# Shaping a minibinder for a bacterial DUF4174 protein

The target is a bacterial protein containing a DUF4174 domain. Its binding site pairs an accessible beta strand with a neighbouring hydrophobic surface rich in aromatic side chains. All structures and changes in binding described here come from computer prediction, not laboratory measurement.

Target sequence: MNLIKHENIFSGILLLSFMAIMIPKELQGIELNQYLWKNRIILTFADDEDHPDLIKLKVEMKENNCEILNRDLLHFHFSNDGKTGNETTTNDQSFRILLIGKDGGIKYESNRSVSLIQLFELIDSMPMRQDEMQHDRC

Starting binder, 64 residues: DEELVVPVRDANGNPVARIYRNDEGVITAEIKVDSPLELSREEILELIELALEVLDEYDLEEEQ

In silico complex, binder last:
């Protein structure tokens, strides 16, 4: 008598129906918030590294260094990698800026440049920033 | 002044980012992507996470 039949029966019953543990989207965002909880981030997007609105922002940041540091600001700029440089857009459609708060939320978004002072005013209206202002160095 | 310049390259050695402290002490990341003006919210968040992971590794090297 073939023992192989009995092994096939035992092997064929291992249907493990594990309930998939669904991780809520809020928990998935916790790791990103860990990385951001120390800093706010100005994000800028343009195909051209020499975009006039980017250059203007960089000059403003250079002129307001202490105020940038007081608000724990980082600057991330995204530019084209050169693989698809087929078309140039107009200035109205060629720049994008976001502000990410320490909680990982988008606090400001525009396709147009914004003054750094306007971003400071927005940040200063936030409850967490109001606590921080007791320790400003400038 | 590029005192803290960290180049980032992909697996083929192509440059994809630079993370540095600018002249005024502000940490800056310059990231090269395909079609930066067409990035979705999800893509933006993934790129931020990657850049922050590189920055954390760089900071750990500085702390020794």
């Amino acid at each position: 008598m073939n023992l192989i039949k009995h092994e096939n029966i035992f092997s064929g019953i291992l249907l493990l129906s594990f309930m998939a543990i669904m991780i809520p989207k809020e928990l998935q965002g916790i790791e990103l918030n860990q990385y951001l909880w120390k800093n706010r981030i100005i994000l800028t997007f343009a195909d051209d590294e020499d975009h006039p609105d980017l250059i203007k922002l960089k000059v403003e940041m250079k002129e307001n260094n202490c105020e940038i540091l007081n608000r724990d600001l980082l600057h991330f700029h995204f530019s084209n990698d050169g693989k698809t440089g087929n078309e140039t857009t107009t200035n109205d459609q060629s720049f994008r800026i976001l502000l990410i708060g320490k909680d990982g939320g988008i606090k400001y978004e525009s396709n147009r440049s914004v003054s750094l002072i306007q971003l400071f005013e927005l940040i200063d209206s936030m409850p967490m920033r109001q606590d921080e202002m007791q320790h400003d160095r400038c | 002044d590029e005192e803290l310049v960290v180049p980032v390259r992909d697996a083929n050695g192509n440059p994809v980012a630079r993370i540095y402290r600018n002249d005024e002490g502000v940490i800056t990341a310059e990231i090269k992507v395909d079609s930066p003006l067409e990035l979705s919210r999800e893509e933006i968040l993934e790129l931020i996470e990657l850049a922050l992971e590189v920055l954390d590794e760089y900071d750990l090297e500085e702390e020794q």

The binder's third strand forms backbone hydrogen bonds with the target's H75, H77, S79 and D81. The following loop and the binder's helix cover the target's L43, F45, F76 and F78. Each trial makes substitutions in the running best, initially this starting binder.

## 1. E49R

What happens when E49R reverses a charge on the binder's helix? Predicted binding is reduced, and the starting design stays. The glutamate rests against the target's Y35, whereas arginine finds no lasting partner. The binder shifts, and its E53 also leaves Y35, so the cost may come from loosening this stretch of helix.

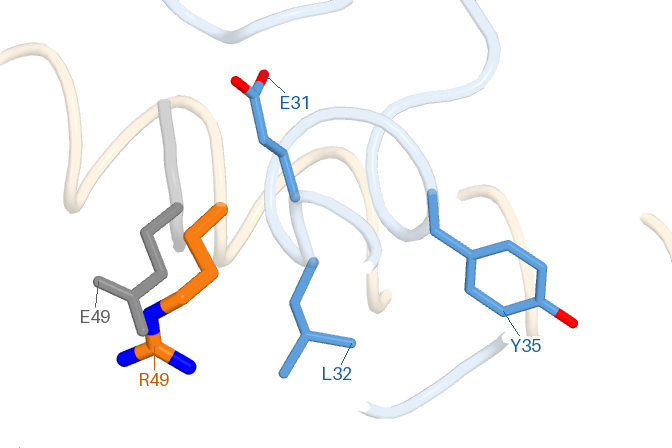
Close-up of E49R, with the old side chain in gray, the new one in orange, and the target's E31, L32 and Y35 in blue. In every panel, a dashed line is a polar contact in that particular model; the discussion ignores those that don't recur across predictions.

## 2. A29R+E49F

How does A29R+E49F fare, with larger side chains on both strand and helix? Predicted binding is essentially unchanged, so neither is kept. Arginine preserves alanine's backbone bonds to the target's H75 and H77 and its contact with F76. Phenylalanine trades the target's Y35 for L32 and L36. The binder moves, and its R18 gains a salt bridge to the target's D81. The substitutions could each be neutral or could offset one another.

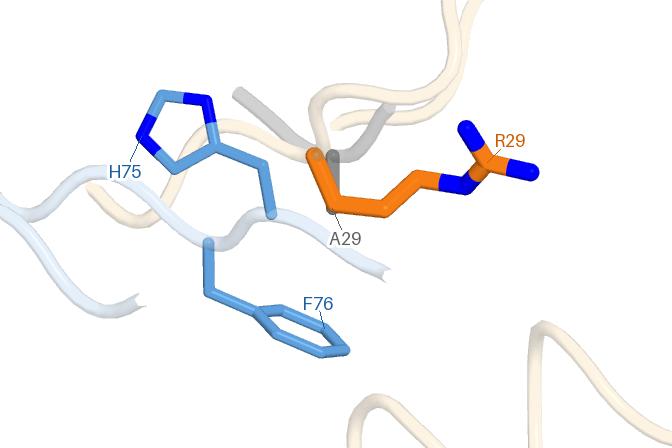
A29R beside the target's H75 and F76.

## 3. E53R

Does E53R, a charge reversal further along the helix, make a difference? The modelled interaction is about as strong as before, and the starting design remains. Glutamate's contact with the target's Y35 gives way to a glancing approach to L27 as the binder shifts. The original contact appears dispensable.

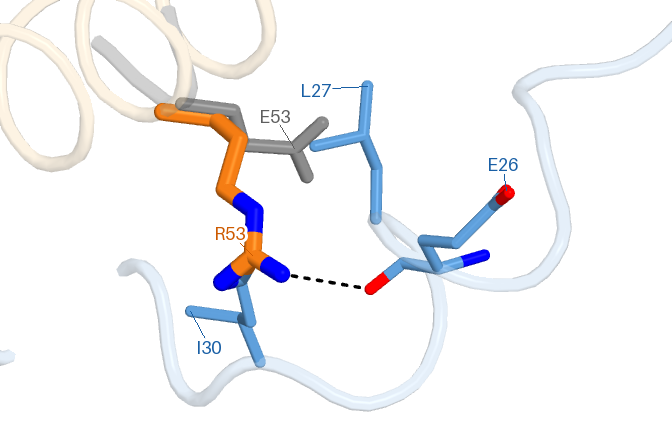
E53R near the target's E26, L27 and I30, with the old binder overlaid on the new pose.

## 4. I48V

What does I48V do by trimming a hydrophobic helix residue? Predicted binding is improved, making this the running best. Valine retains isoleucine's contacts with the target's L43 and F76 and adds W37. As the binder resettles, its N22 and K32 gain hydrogen bonds to the target's N65 and S79, respectively, while its E53 leaves the target's Y35. The smaller side chain may let the whole binder sit more snugly.

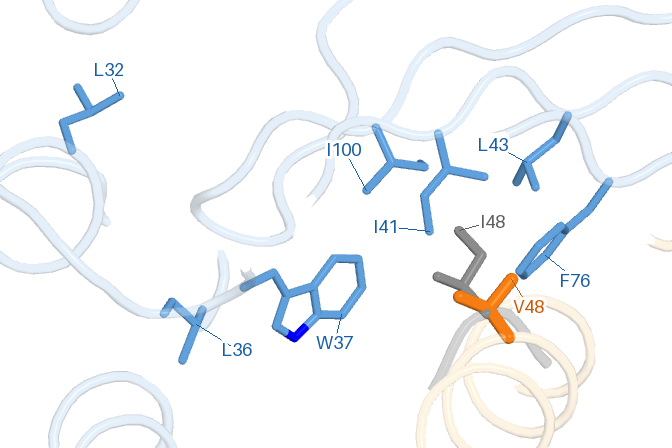
I48V among target residues including W37, L43 and F76.

## 5. L39D+Q64F

What follows from L39D+Q64F, in the binder's loop and at its tail? The pair is expected to hurt badly and is dropped. Leucine lay against the target's F45, with a backbone bond to R96, while glutamine had no stable partner. The variant cannot be placed reliably on the target. Putting a charge against an aromatic surface is a plausible cause, though Q64F may contribute.

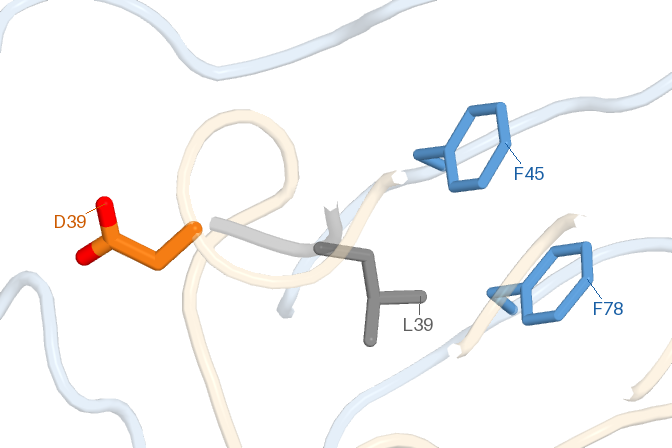
L39D overlaid on the earlier pose, near the target's F45 and F78.

## 6. R41E

How does the design respond to R41E, early in the helix? Predicted binding is about the same, so arginine stays. Glutamate still touches the target's I106 but gives up arginine's salt bridge to E109, suggesting that this bridge adds little.

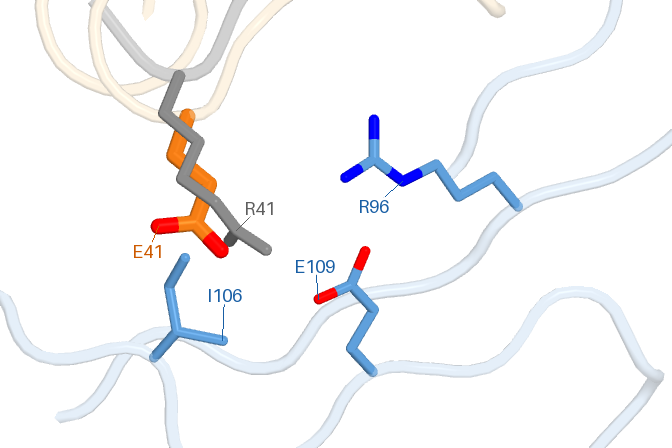
R41E with the target's R96, I106 and E109.

## 7. L55I

Does moving a side-chain branch with L55I matter? The modelled interaction gets stronger, and L55I joins I48V in the running best. Leucine only grazes the target's L74 and F76, whereas isoleucine settles against F76 as the binder adjusts. The two residues are equal in size, so shape probably explains the better fit to the ring.

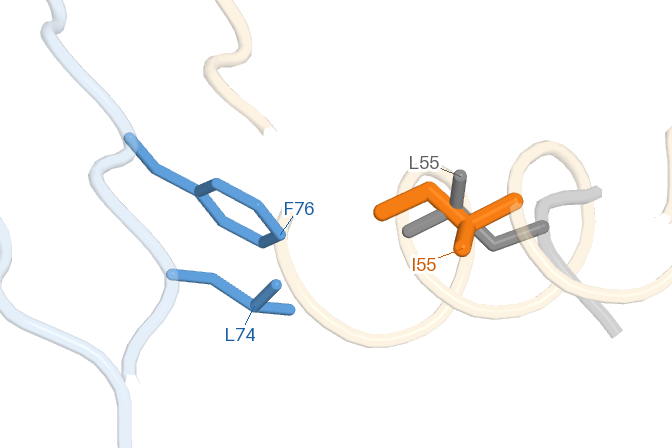
L55I next to the target's L74 and F76.

## 8. V33L+S35Q

What comes of V33L+S35Q, where the binder's strand becomes a loop? Predicted binding is sharply reduced, and both are discarded. Valine's backbone bonded to the target's S79 and D81, while serine made no persistent contact. No dependable bound arrangement emerges for the variant. Leucine favors strands less than valine does and might disturb the pairing, but its effect cannot be separated from glutamine's.

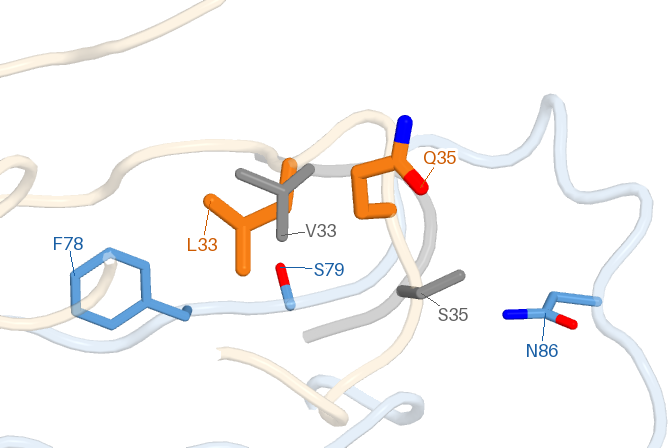
V33L+S35Q overlaid on the earlier pose, by the target's F78, S79 and N86.

## 9. K32P+E49Y

What if K32P+E49Y puts proline in the strand and tyrosine on the helix? The modelled interaction gets much weaker, and the running best stands. Lysine formed a salt bridge with the target's E49 and a hydrogen bond with its S79; the binder's own E49 only brushed the target's W37. The variant's placement is uncertain. Proline cannot replace lysine's bonds and often distorts strands, making it the likelier culprit, although it is not tested alone.

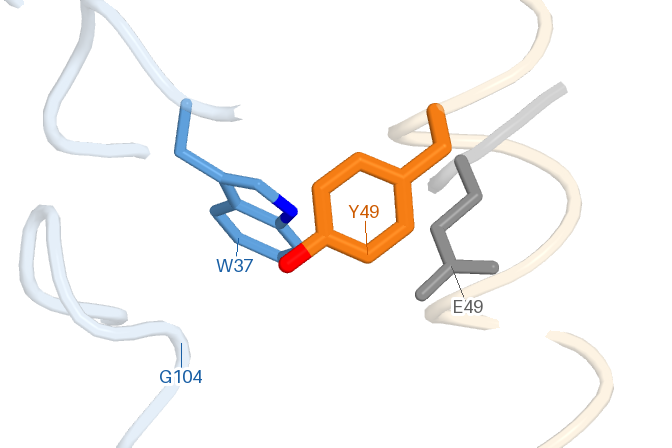
E49Y overlaid on the earlier pose, near the target's W37 and G104.

## 10. E49L

How does E49L, an exchange of charge for a hydrophobic side chain, turn out? It is expected to hurt and is not kept. Leucine reaches the target's L32, where glutamate merely skimmed W37. However, the binder moves, and its P36 loses the target's D47. The local gain may be outweighed by poorer seating elsewhere.

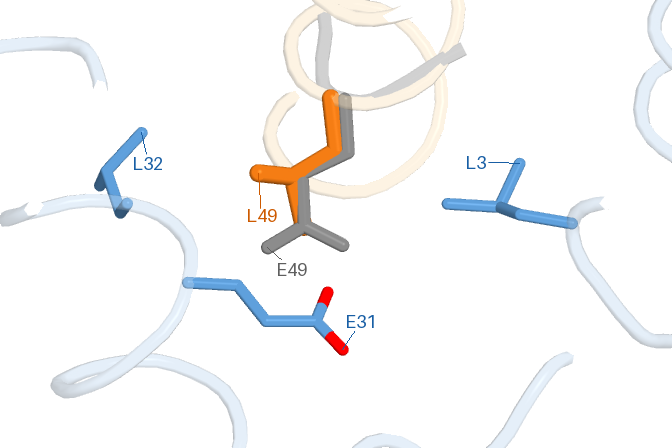
E49L with the target's L3, E31 and L32, the old binder overlaid on the new pose.

## 11. E61T

What is the effect of E61T in the binder's tail? Predicted binding is practically unchanged, and glutamate stays. Threonine loses the salt bridge to the target's K38 and the hydrogen bond to N39. Meanwhile, the binder's E49 and L52 shift onto the target's L32 and L36, respectively. Either these contacts compensate, or the tail's bonds matter little.

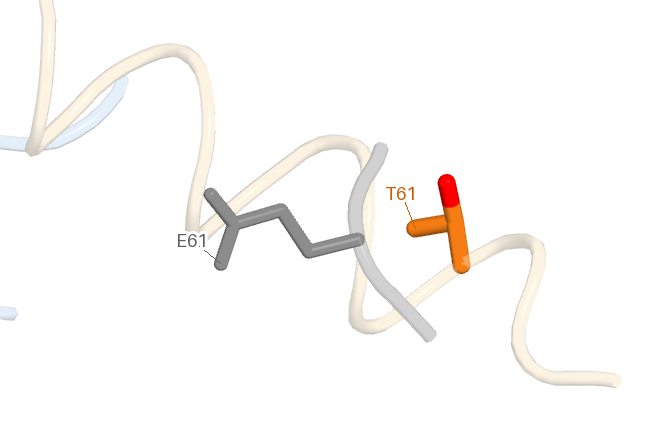
E61T with the old binder overlaid on the new pose and no target residue close enough to draw.

## 12. T28S+E30D

Where does T28S+E30D lead, with two smaller side chains on the strand? Predicted binding is improved, and both enter the running best. Serine touches the target's H75 as threonine did, and aspartate keeps glutamate's salt bridge to the target's K58. These contacts do not explain the gain, and neither substitution can be credited alone.

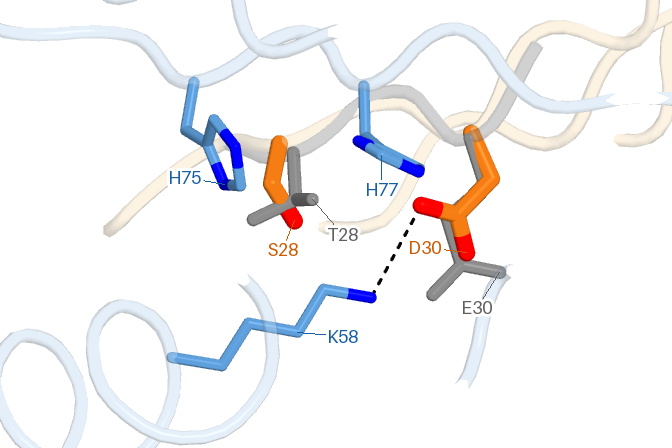
T28S+E30D with the target's K58, H75 and H77.

## 13. A29R

How does A29R behave by itself in the running best? The modelled interaction gets far weaker, so alanine stays. The backbone bonds to the target's H75 and H77 survive, as does the F76 contact. The binder's R18 again bridges to the target's D81, but the binder shifts and its N22, E24 and V26 all lose the target's N65.

That loss may be the cost. Arginine was tolerated in trial 2, but there it came with E49F, in a design yet to gain some of these N65 contacts.

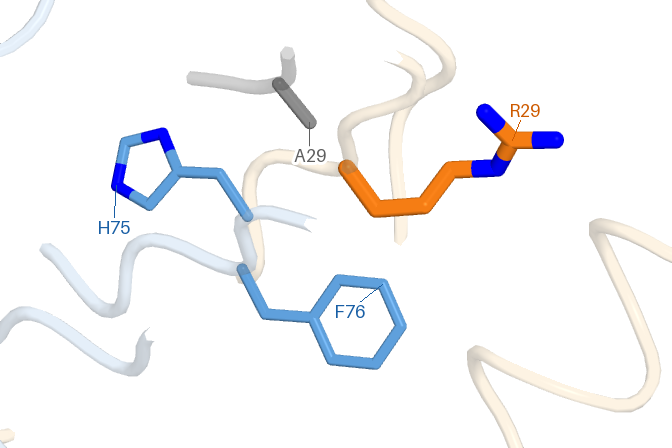
A29R against the target's H75 and F76.

## 14. I31V

What does the isoleucine-to-valine trim do in the strand, as I31V? Predicted binding is greatly reduced, and isoleucine is retained. Valine keeps the backbone bonds to the target's H77 and S79 and still meets F78, but it no longer reaches F76, and the binder shifts. Spanning both aromatic rings seems important here.

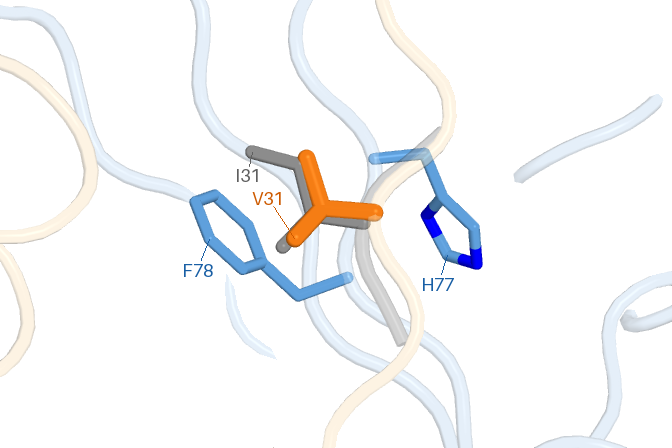
I31V by the target's H77 and F78, with the old binder overlaid on the new pose.

## 15. I31T

And what of I31T, which introduces a hydroxyl group? It is expected to hurt severely and is set aside. Isoleucine lay across the target's F76 and F78, while the variant has no trustworthy bound position. Threonine is short like valine and also polar, so both results suggest a need for hydrophobic reach.

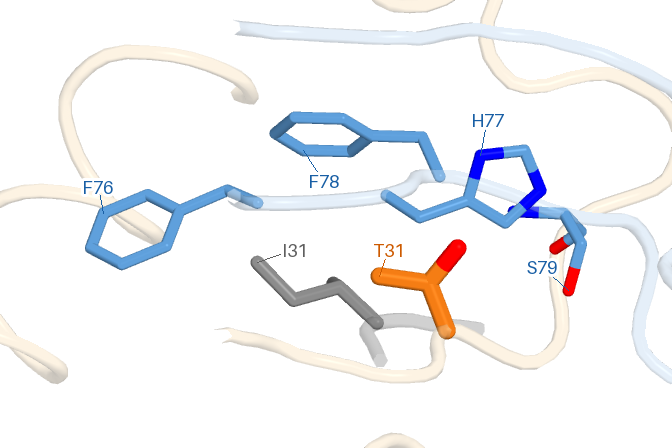
I31T overlaid on the earlier pose, with the target's F76, H77, F78 and S79.

## 16. D56E

Does lengthening an acidic helix residue with D56E change anything? Predicted binding holds roughly level, and aspartate stays. Glutamate forms a salt bridge with the target's K38, which aspartate scarcely reaches. The attraction may be offset by the cost of shedding water and immobilizing flexible side chains.

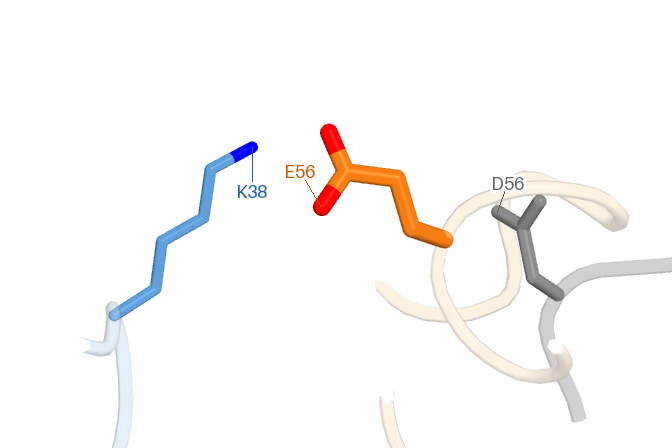
D56E beside the target's K38.

## 17. D30M

What happens when D30M removes a charge from the strand? The modelled interaction stays much the same, so the running best keeps aspartate. Methionine exchanges the salt bridge with the target's K58 for contact with the target's E49. In the shifted complex, the binder's K32 loses its hydrogen bond to the target's S79, but the binder's D34 escapes the like charge of the target's D81. These effects may cancel.

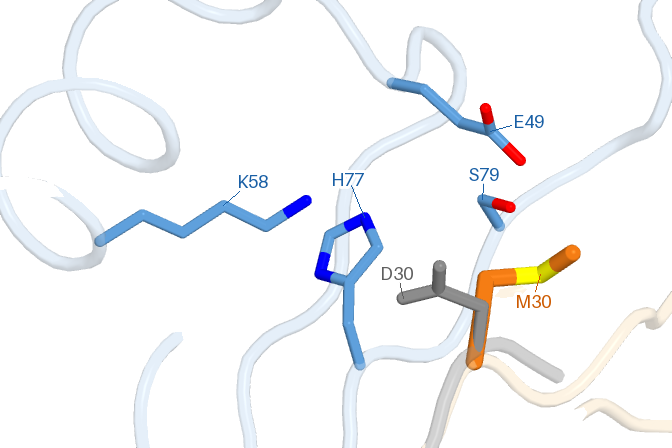
D30M among the target's E49, K58, H77 and S79.

## 18. E24V+A29Y

How does E24V+A29Y do, with valine in a loop and tyrosine in the strand? Predicted binding is reduced by a wide margin, and neither is kept. Valine meets the target's K58, M61 and K62 instead of N65, while tyrosine preserves alanine's backbone bonds and contact with the target's F76.

Despite a new salt bridge from the binder's D23 to the target's K62, the binder's N22 and V26 lose the target's N65, and V26 also loses I68. This echoes trial 13, though either substitution could be responsible.

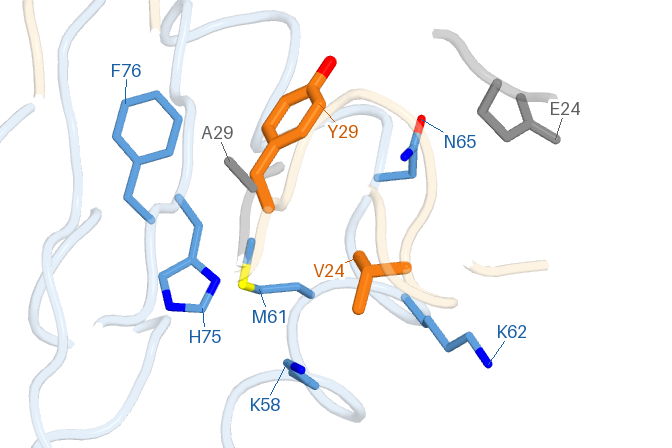
E24V+A29Y with the target's K58, M61, K62, N65, H75 and F76.

## 19. E49L+D59R

What results from E49L+D59R, pairing leucine on the helix with arginine in the tail? The modelled interaction gets weaker, and the pair is dropped. Leucine keeps glutamate's contact with the target's L32 and adds E31 as the binder shifts. Arginine hydrogen-bonds to the target's N39, where aspartate had no regular partner. The added contacts do not explain the decline, although it agrees with E49L alone in trial 10.

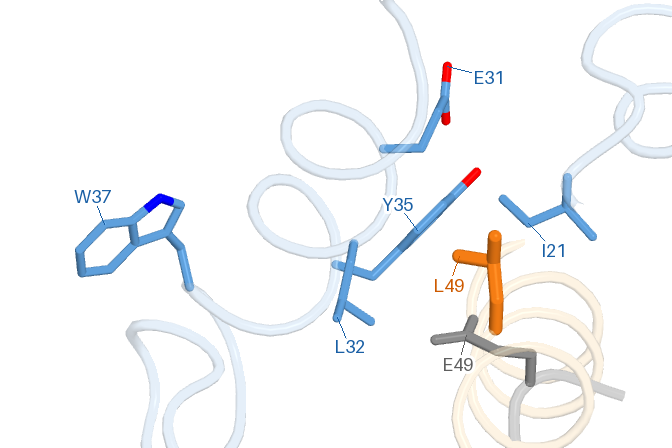
E49L near the target's I21, E31, L32, Y35 and W37.

## What this target wants from a binder

The best design overall carries T28S+E30D+I48V+L55I. Its predicted binding is greatly improved over the start, and its interface is modelled with confidence.

Final binder: DEELVVPVRDANGNPVARIYRNDEGVISADIKVDSPLELSREEILELVELALEVIDEYDLEEEQ

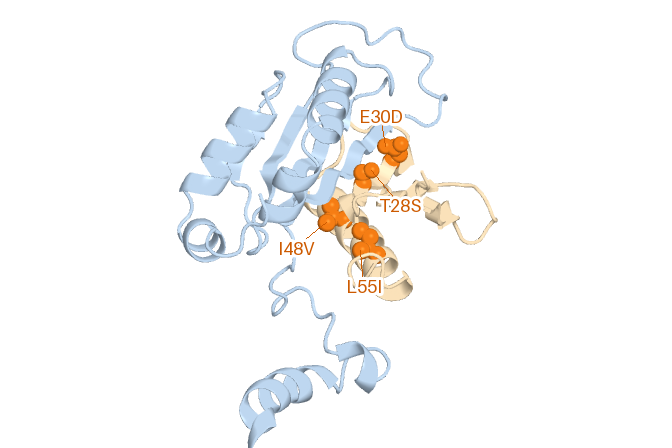
The whole final complex, with the target pale blue, the binder pale orange, and side chains that differ from the start as orange spheres.

The predictions favor a binder strand, through positions 27 to 33, that pairs with the backbone of the target's H75, H77 and S79. Along it, they favor alanine at 29, isoleucine at 31 spanning the target's F76 and F78, and the short S28 and D30 together. Nearby, the binder's N22, E24 and V26 are best kept against the target's N65.

Across the hydrophobic surface, the predictions favor nonpolar side chains of the proper shape. The binder's L37, L39 and I44 cover the target's F45. Valine at binder position 48 fits the target's W37, L43 and F76, and isoleucine at 55 also meets F76.

Binder changes expected to hurt include shortening I31, placing arginine at 29 in this design, and replacing E49 with leucine or arginine. Aspartate at 39, proline at 32, leucine at 33 and tyrosine at 29 are suspect too, though each appears only in a pair. Making or breaking a peripheral salt bridge often leaves predicted binding unchanged, so strand pairing and hydrophobic fit appear to deserve priority.